# Single swaps in a minibinder against a flavodoxin-like domain-containing protein

The target is a flavodoxin-like domain-containing protein from Berkelbacteria bacterium GW2011_GWE1_39_12.

Target sequence: MKSLIVYDSAFGNTKLIAEKIAVIIDAKIVQARVFKKSDLEGIELLIVGSPIRGWRPSDNTAAFLDSLNEKDLDGIKATSFDTRVKLFIHGDAMGKMANSLRSAGAEIFVEPMPFYVAGPQQSPHLLDDELEKAIEWARAIKAKV

Starting binder sequence: NPYLYRVGFMDDKGVADAFSDMANSPELSKKARKEIKKMGKKAKKSSLKEAKKILRKAFKKFL

Structure prediction before any mutation:
């Protein structure tokens, strides 16, 4: 199945998750800020990853999603993931991105997945086992396609 | 306070979403959620700069 991951990353954590998923599902990777609609040619599976920034998807990810018309993802299976801190209130990106993907015509075929970070605000890192969680999630995605 | 750092990244939608999340959080008291709803309505009628000030007050008081 021809797969694409579109991601944005502020500190590299979202990028690490995207790269692990890409290896497992054999996906192309594109940063949201340089995405072109031609990148969707022949794509059957789309995964979008973003940190939560300002309580929402990052600006680059939001711009990517806003560039999509109502039918641009017709016939494409999609899901999303975000990187977030472990606070009881923290905003949302994965759910908002899944809603945007549906509005563009995609089928959300697996539940979006959160990945947790901690540490200094200017250099957060993934919590232990989050990369293994990403591998397991990517294997589950591969088994469903 | 980890929440105050996050306000700088917000646009109008992010501020609105933050107020909504707080107003609906079961981890906050009913009295707190009610006050947050009032602060959110005031912030919605305000410039982004003023809305952020109101949100920072809410974060300091309730989080």
């Amino acid at each position: 199945m021809k797969s694409l991951i579109v991601y944005d990353s502020a500190f590299g954590n979202t990028k690490l998750i995207a790269e692990k998923i890409a290896v497992i599902i054999d996906a192309k990777i594109v940063q949201a800020r340089v995405f072109k609609k031609s990148d969707l040619e022949g794509i059957e599976l789309l995964i979008v990853g973003s940190p939560i920034r300002g309580w929402r998807p990052s600006d680059n990810t939001a711009a990517f999603l806003d560039s999509l018309n109502e039918k641009d993802l017709d016939g494409i299976k999609a899901t999303s993931f975000d990187t977030r801190v472990k606070l009881f209130i923290h905003g949302d990106a994965m759910g908002k991105m899944a809603n945007s993907l549906r509005s563009a015509g995609a089928e959300i075929f697996v539940e979006p997945m959160p990945f947790y970070v901690a540490g200094p605000q200017q250099s957060p890192h993934l919590l232990d086992d989050e990369l293994e969680k990403a591998i397991e999630w990517a294997r589950a995605i591969k088994a469903k396609v | 306070n980890p929440y105050l750092y996050r306000v700088g990244f917000m646009d109008d939608k992010g501020v609105a979403d933050a107020f909504s999340d707080m107003a609906n959080s079961p981890e906050l008291s009913k009295k707190a959620r009610k006050e947050i709803k009032k602060m959110g309505k005031k912030a919605k009628k305000s410039s982004l700069k003023e809305a952020k000030k109101i949100l920072r007050k809410a974060f300091k008081k309730f989080l």

All structures and effects on binding described here are computed, and none has been measured.

## Step 1: Arg6Glu

Arg6Glu, in the binder's first helix, is predicted to improve binding. The arginine rests against target Trp55 and Val85, whereas the glutamate hydrogen-bonds to the backbone of target Gly54 and Trp55. A carboxylate is a good acceptor for backbone NH groups, which may be why it suits this loop. Elsewhere, binder Tyr3 gains a hydrogen bond to the backbone of target Ile89, and binder Leu28 comes into contact with the same residue. This variant becomes the parent sequence, the best design so far, on which the next swap is made and judged.

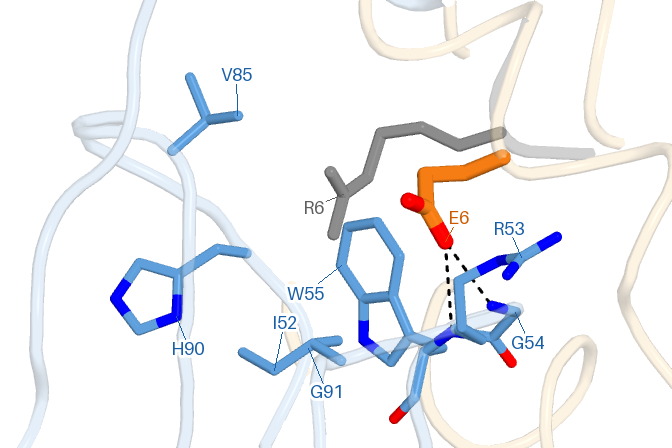
Arg6Glu beside target Gly54, Trp55 and Val85, with the old side chain in gray, the new one in orange and target residues in blue. In every panel, a dashed line is a polar contact in that particular model; a bond that most other predictions lack is treated as absent in the text.

## Step 2: Met10Ile

Met10Ile, in the loop after the binder's first helix, scores level with the parent sequence. Methionine lies against target Gly54 and Trp55, while the shorter, branched isoleucine reaches only Gly54. The contact with Trp55 from this position therefore seems to add little. Met10 stays.

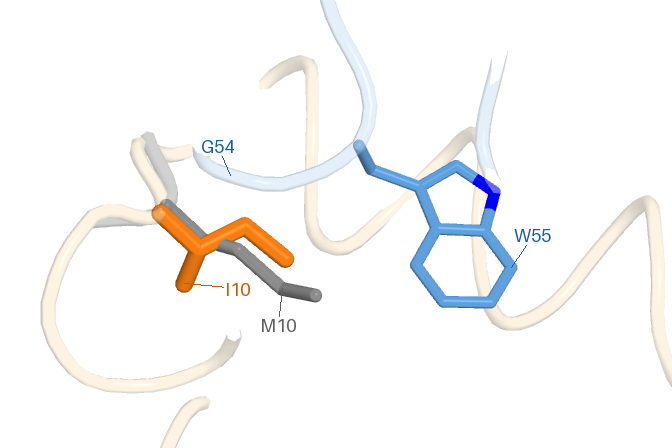
Met10Ile with target Gly54 and Trp55.

## Step 3: Phe59Leu

In the binder's fourth helix, Phe59Leu is expected to reduce affinity. Phenylalanine meets target Trp55, but leucine finds no lasting partner on the target, and binder Leu28 also loses touch with target Ile89. Leucine is still hydrophobic, but probably lacks the reach of the ring. The parent sequence keeps Phe59.

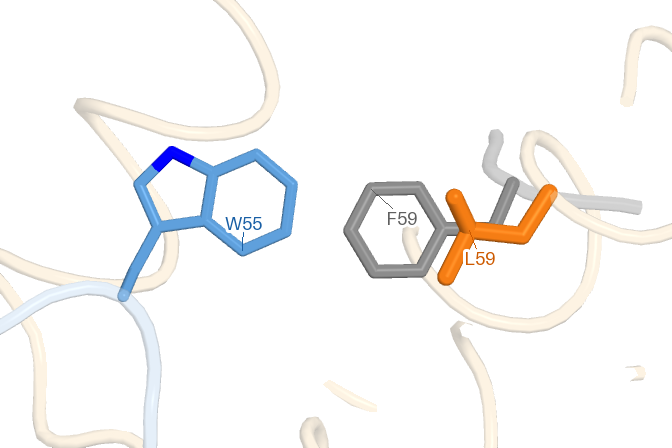
Phe59Leu with target Trp55.

## Step 4: Asp21Gly

Asp21Gly, in the binder's second helix, is predicted to impair binding severely. The aspartate hydrogen-bonds to target Trp55, whereas the glycine variant cannot be placed on the target with confidence, so its contacts are unknown. Glycine removes the accepting side chain and also tends to destabilize helices, and either effect could contribute. The swap is dropped.

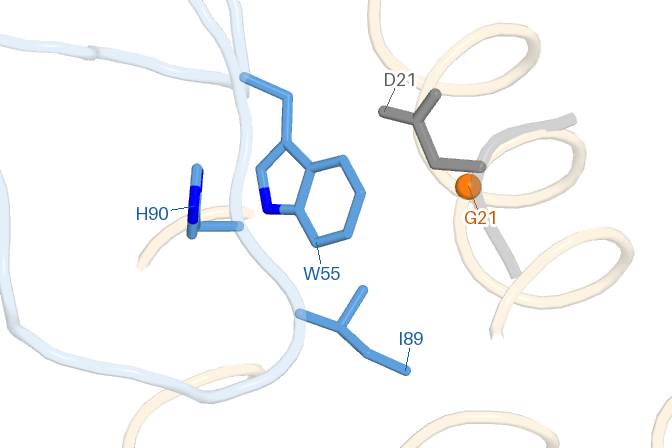
Asp21Gly near target Trp55, Ile89 and His90.

## Step 5: Glu6Gln

Glu6Gln, back in the binder's first helix, is predicted to be harmless but brings no gain. Glutamine keeps the hydrogen bond to the backbone of target Gly54 and exchanges the one to Trp55 for a packing contact. Binder Asp11 now touches target Arg56, while binder Leu28 leaves target Ile89. Since the neutral amide does about as well as the acid, accepting a hydrogen bond may matter more here than carrying a charge. Glu6 is retained.

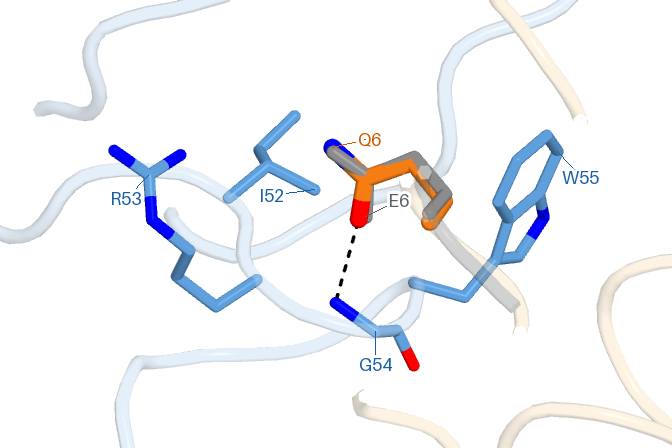
Glu6Gln alongside target Ile52, Arg53, Gly54 and Trp55.

## Step 6: Asp17Tyr

With Asp17Tyr in its second helix, the binder scores about the same as the parent sequence. Aspartate forms a salt bridge with target Lys96. Tyrosine gives that up and instead lies across target Trp55, Arg56 and Lys96. Binder Tyr3 also gains a hydrogen bond to the backbone of target Phe88, and binder Met22 loses contact with target Ile89. The broader packing plausibly offsets the lost charge pair. The swap is not carried forward.

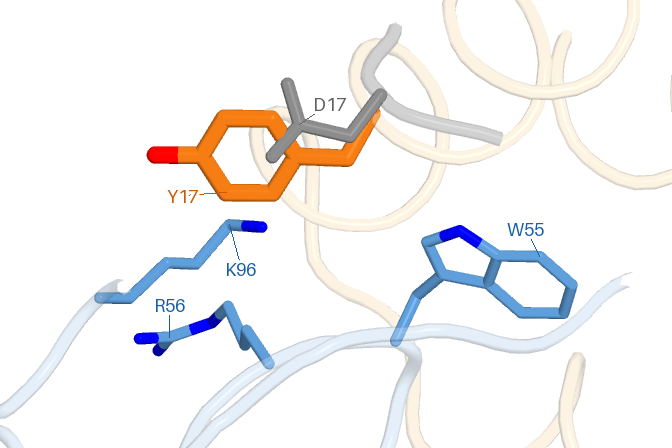
Asp17Tyr with target Trp55, Arg56 and Lys96.

## Step 7: Glu27Gln

Glu27Gln, in the loop after the binder's second helix, is expected to enhance affinity. Both side chains sit against target Phe88, but glutamine also hydrogen-bonds to that residue's backbone. An amide can donate to a backbone carbonyl, which a carboxylate cannot, and it is less costly to place beside a hydrophobic ring. Both properties may help here. Gln27 joins Glu6 in the parent sequence.

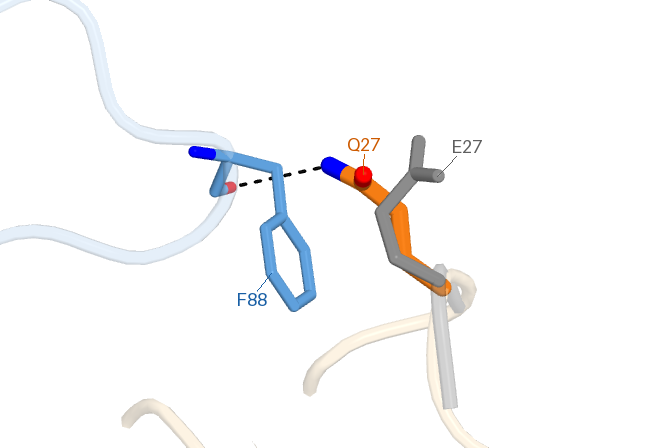
Glu27Gln next to target Phe88.

## Step 8: Asp17Ser

Asp17Ser, in the binder's second helix, scores below the new parent sequence. The salt bridge to target Lys96 becomes a hydrogen bond from the serine hydroxyl. Tyrosine also removed the charge, without a predicted penalty, but it supplied packing in return. Serine is presumably too small to compensate in that way. Asp17 remains.

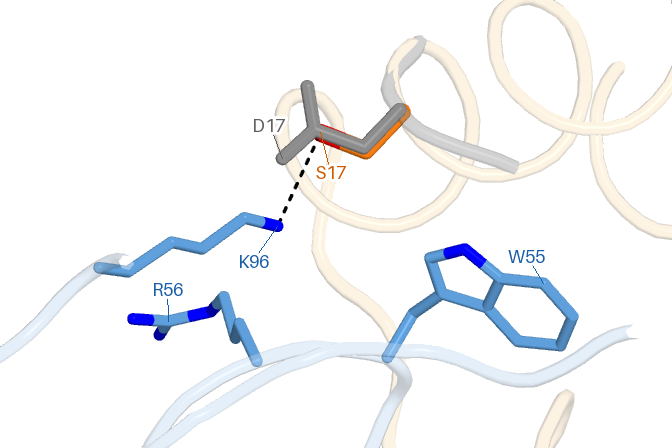
Asp17Ser near target Trp55, Arg56 and Lys96.

## Step 9: Lys13Arg

Lys13Arg, early in the binder's second helix, is predicted to be helpful. Lysine lies against target Arg56, which brings like charges together. Arginine keeps that arrangement but adds a salt bridge with target Asp66, on a nearby helix. Its greater length and broad guanidinium group probably let it reach an acid that lysine does not engage. Arg13 enters the parent sequence.

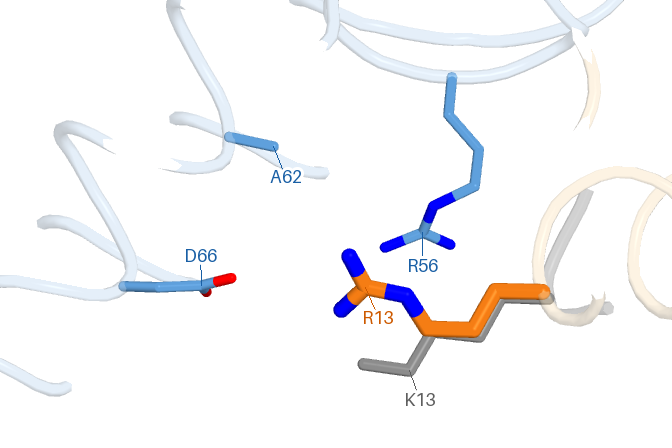
Lys13Arg with target Arg56, Ala62 and Asp66.

## Step 10: Arg13Leu

At the same binder position, Arg13Leu is predicted to impair binding. Leucine still touches target Arg56 and removes the positive charge beside it, but it cannot form the salt bridge with target Asp66. Together with the lysine result, this suggests that the bridge is worth more than relief from the repulsion. Arg13 is kept.

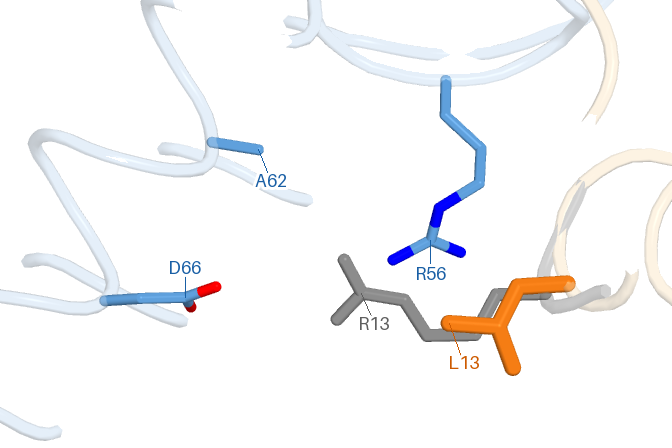
Arg13Leu beside target Arg56, Ala62 and Asp66.

## Step 11: Leu55Ile

Leu55Ile, in the binder's fourth helix, leaves predicted binding essentially unchanged. Neither side chain is in sustained contact with the target, which fits a neutral result for so conservative a swap. A backbone hydrogen bond appears between binder Asn1 and target Gln121, with no evident benefit. The parent sequence keeps Leu55.

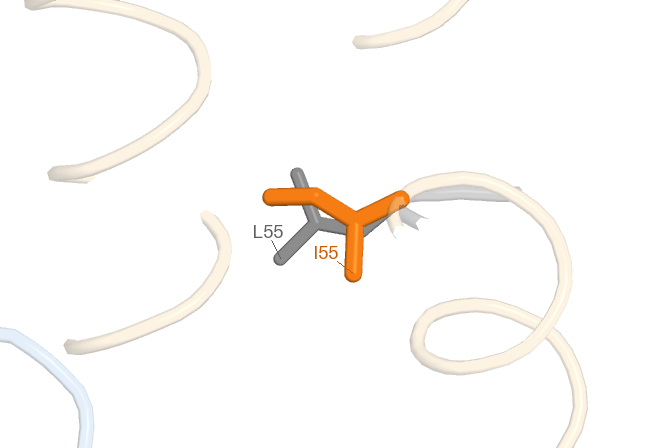
Leu55Ile on the binder, with no target residue near enough to be drawn.

## Step 12: Gly8Glu

Gly8Glu, in the binder's first helix, scores on a par with the parent sequence. Neither residue holds a contact with the target. The position appears to have room for a larger, charged side chain but no partner to offer it. The swap is not adopted.

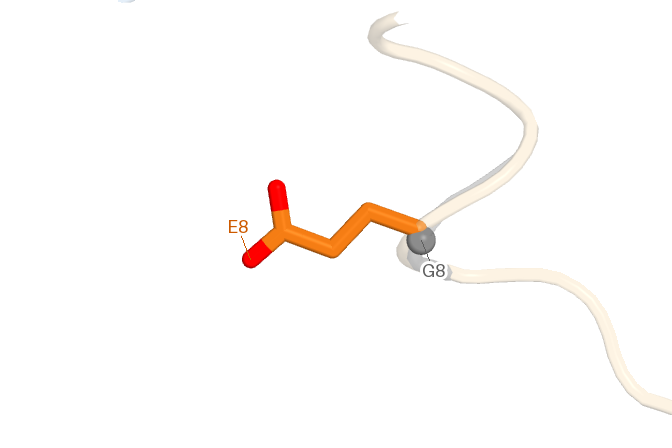
Gly8Glu on the binder, too far from the target for any of its residues to appear.

## Step 13: Asp12Met

Little change in affinity is expected from Asp12Met, in the binder's second helix. Aspartate has no consistent contact with the target, and the hydrophobic methinine finds none either. The backbone hydrogen bond between binder Asn1 and target Gln121 shows up again, still without a predicted gain. Asp12 stays.

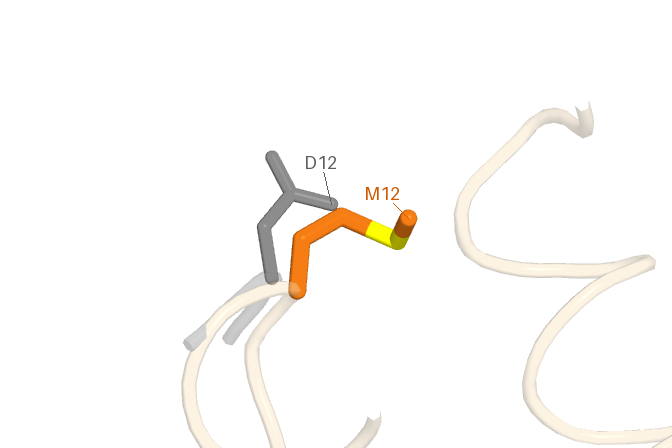
Asp12Met on the binder, with no target residue within drawing range.

## Step 14: Phe59Tyr

Phe59Tyr, in the binder's fourth helix, scores far below the parent sequence. Tyrosine contacts target Trp55 just as phenylalanine does. Binder Tyr3 loses its packing against target Ile89, and binder Asn1 gains the backbone hydrogen bond to target Gln121. These changes do not readily explain so large a drop, though the added hydroxyl may be poorly accommodated in a nonpolar spot. Phe59 is retained.

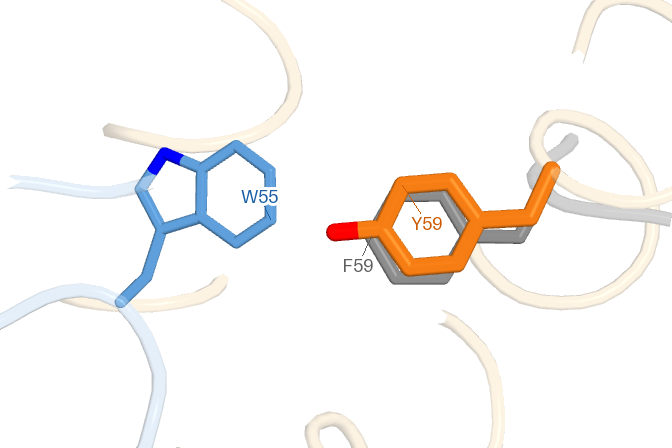
Phe59Tyr next to target Trp55.

## Step 15: Gly14Trp

Gly14Trp, in the binder's second helix, is predicted to be very harmful. Glycine only grazes target Gly54, Trp55 and Arg56, and with tryptophan no reliable bound arrangement emerges. A likely reading is that the helix passes too close to this target loop to admit a bulky ring. The swap is discarded.

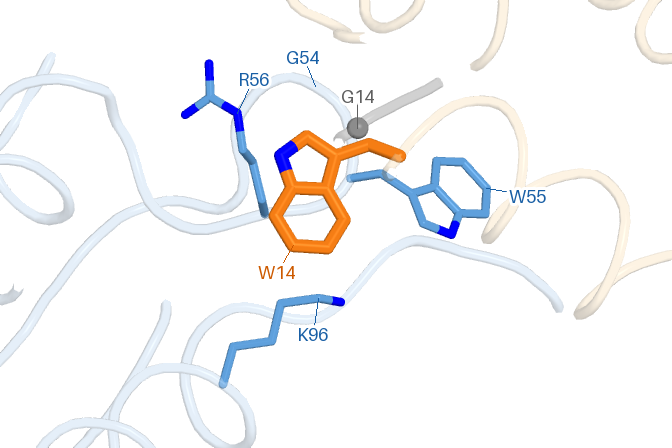
Gly14Trp with target Gly54, Trp55, Arg56 and Lys96.

## Step 16: Ala18Ile

One turn further along the same helix, Ala18Ile is expected to reduce affinity sharply. Both residues touch target Trp55, but with isoleucine, binder Phe59 loses its contact with Trp55 and binder Glu6 loses its hydrogen bond to that residue's backbone. Binder Tyr3 also stops packing against target Ile89. A new hydrogen bond from binder Tyr5 to the backbone of target Gln121 does not make up the difference. The branched side chain seems to act as a wedge that disturbs the surrounding fit. Ala18 remains.

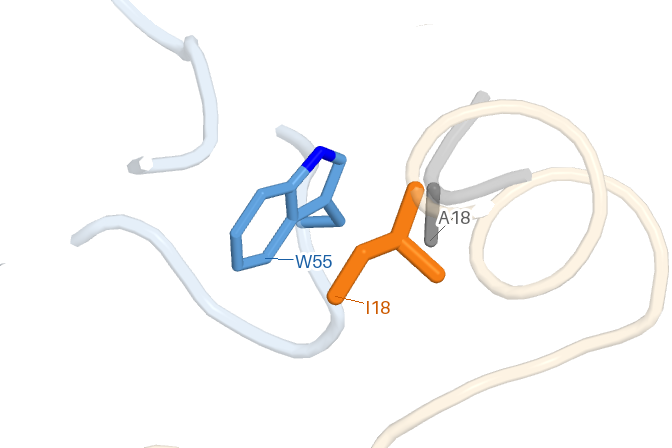
Ala18Ile beside target Trp55.

## Step 17: Phe9Trp

Phe9Trp, in the binder's first helix, scores below the parent sequence. Either ring rests against target Arg53, but with tryptophan, binder Glu6 loses its hydrogen bond to the backbone of target Trp55. The larger ring may shift the helix relative to the target loop. Phe9 is kept.

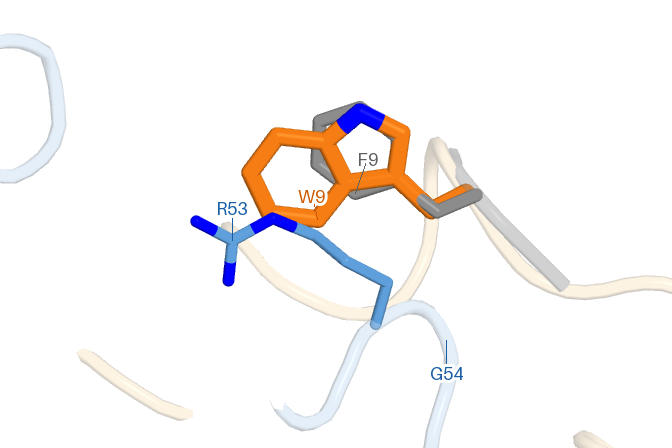
Phe9Trp with target Arg53 and Gly54.

## The final design: Arg6Glu/Lys13Arg/Glu27Gln

The best design overall carries Arg6Glu/Lys13Arg/Glu27Gln. It scores far above the starting binder, and its interface is predicted with confidence.

Final binder sequence: NPYLYEVGFMDDRGVADAFSDMANSPQLSKKARKEIKKMGKKAKKSSLKEAKKILRKAFKKFL

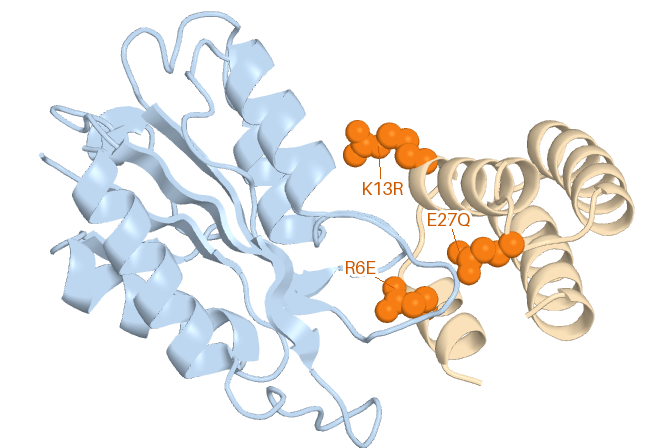
The whole final complex, with the target in pale blue, the binder in pale orange and the side chains changed by Arg6Glu/Lys13Arg/Glu27Gln as orange spheres.

## What the predictions favor against this target

The modelled interface centers on target Trp55, in a loop. Binder Tyr3, Met10, Ala18 and Phe59 pack around it, and binder Asp21 hydrogen-bonds to it. The predictions favor small residues at binder positions 14 and 18, aspartate over glycine at 21, and phenylalanine over both leucine and tyrosine at 59. A second target loop offers Leu87, Phe88 and Ile89, a hydrophobic patch covered by binder Pro2, Tyr3, Ser25, Gln27 and Leu28. Binder Phe9 meets target Arg53, and binder Tyr5 meets target Gln121 and Gln122.

Polar side chains are favored where they find a specific partner. Binder position 6 calls for an acceptor, glutamate or glutamine, facing the target backbone around Gly54, and position 27 for an amide that can bond to the backbone of target Phe88. Arginine at 13 reaches target Asp66. Aspartate at 17 pairs with target Lys96 and, in the final model, Arg56, although tyrosine does about as well at that step, apparently through packing.

The predictions argue against bulk at binder positions 14 and 18, a larger ring at 9, and removing the charge at 13 or 17 with nothing to replace it. The swaps tried at 8, 12 and 55, away from the target, are predicted to be harmless but offer no gain.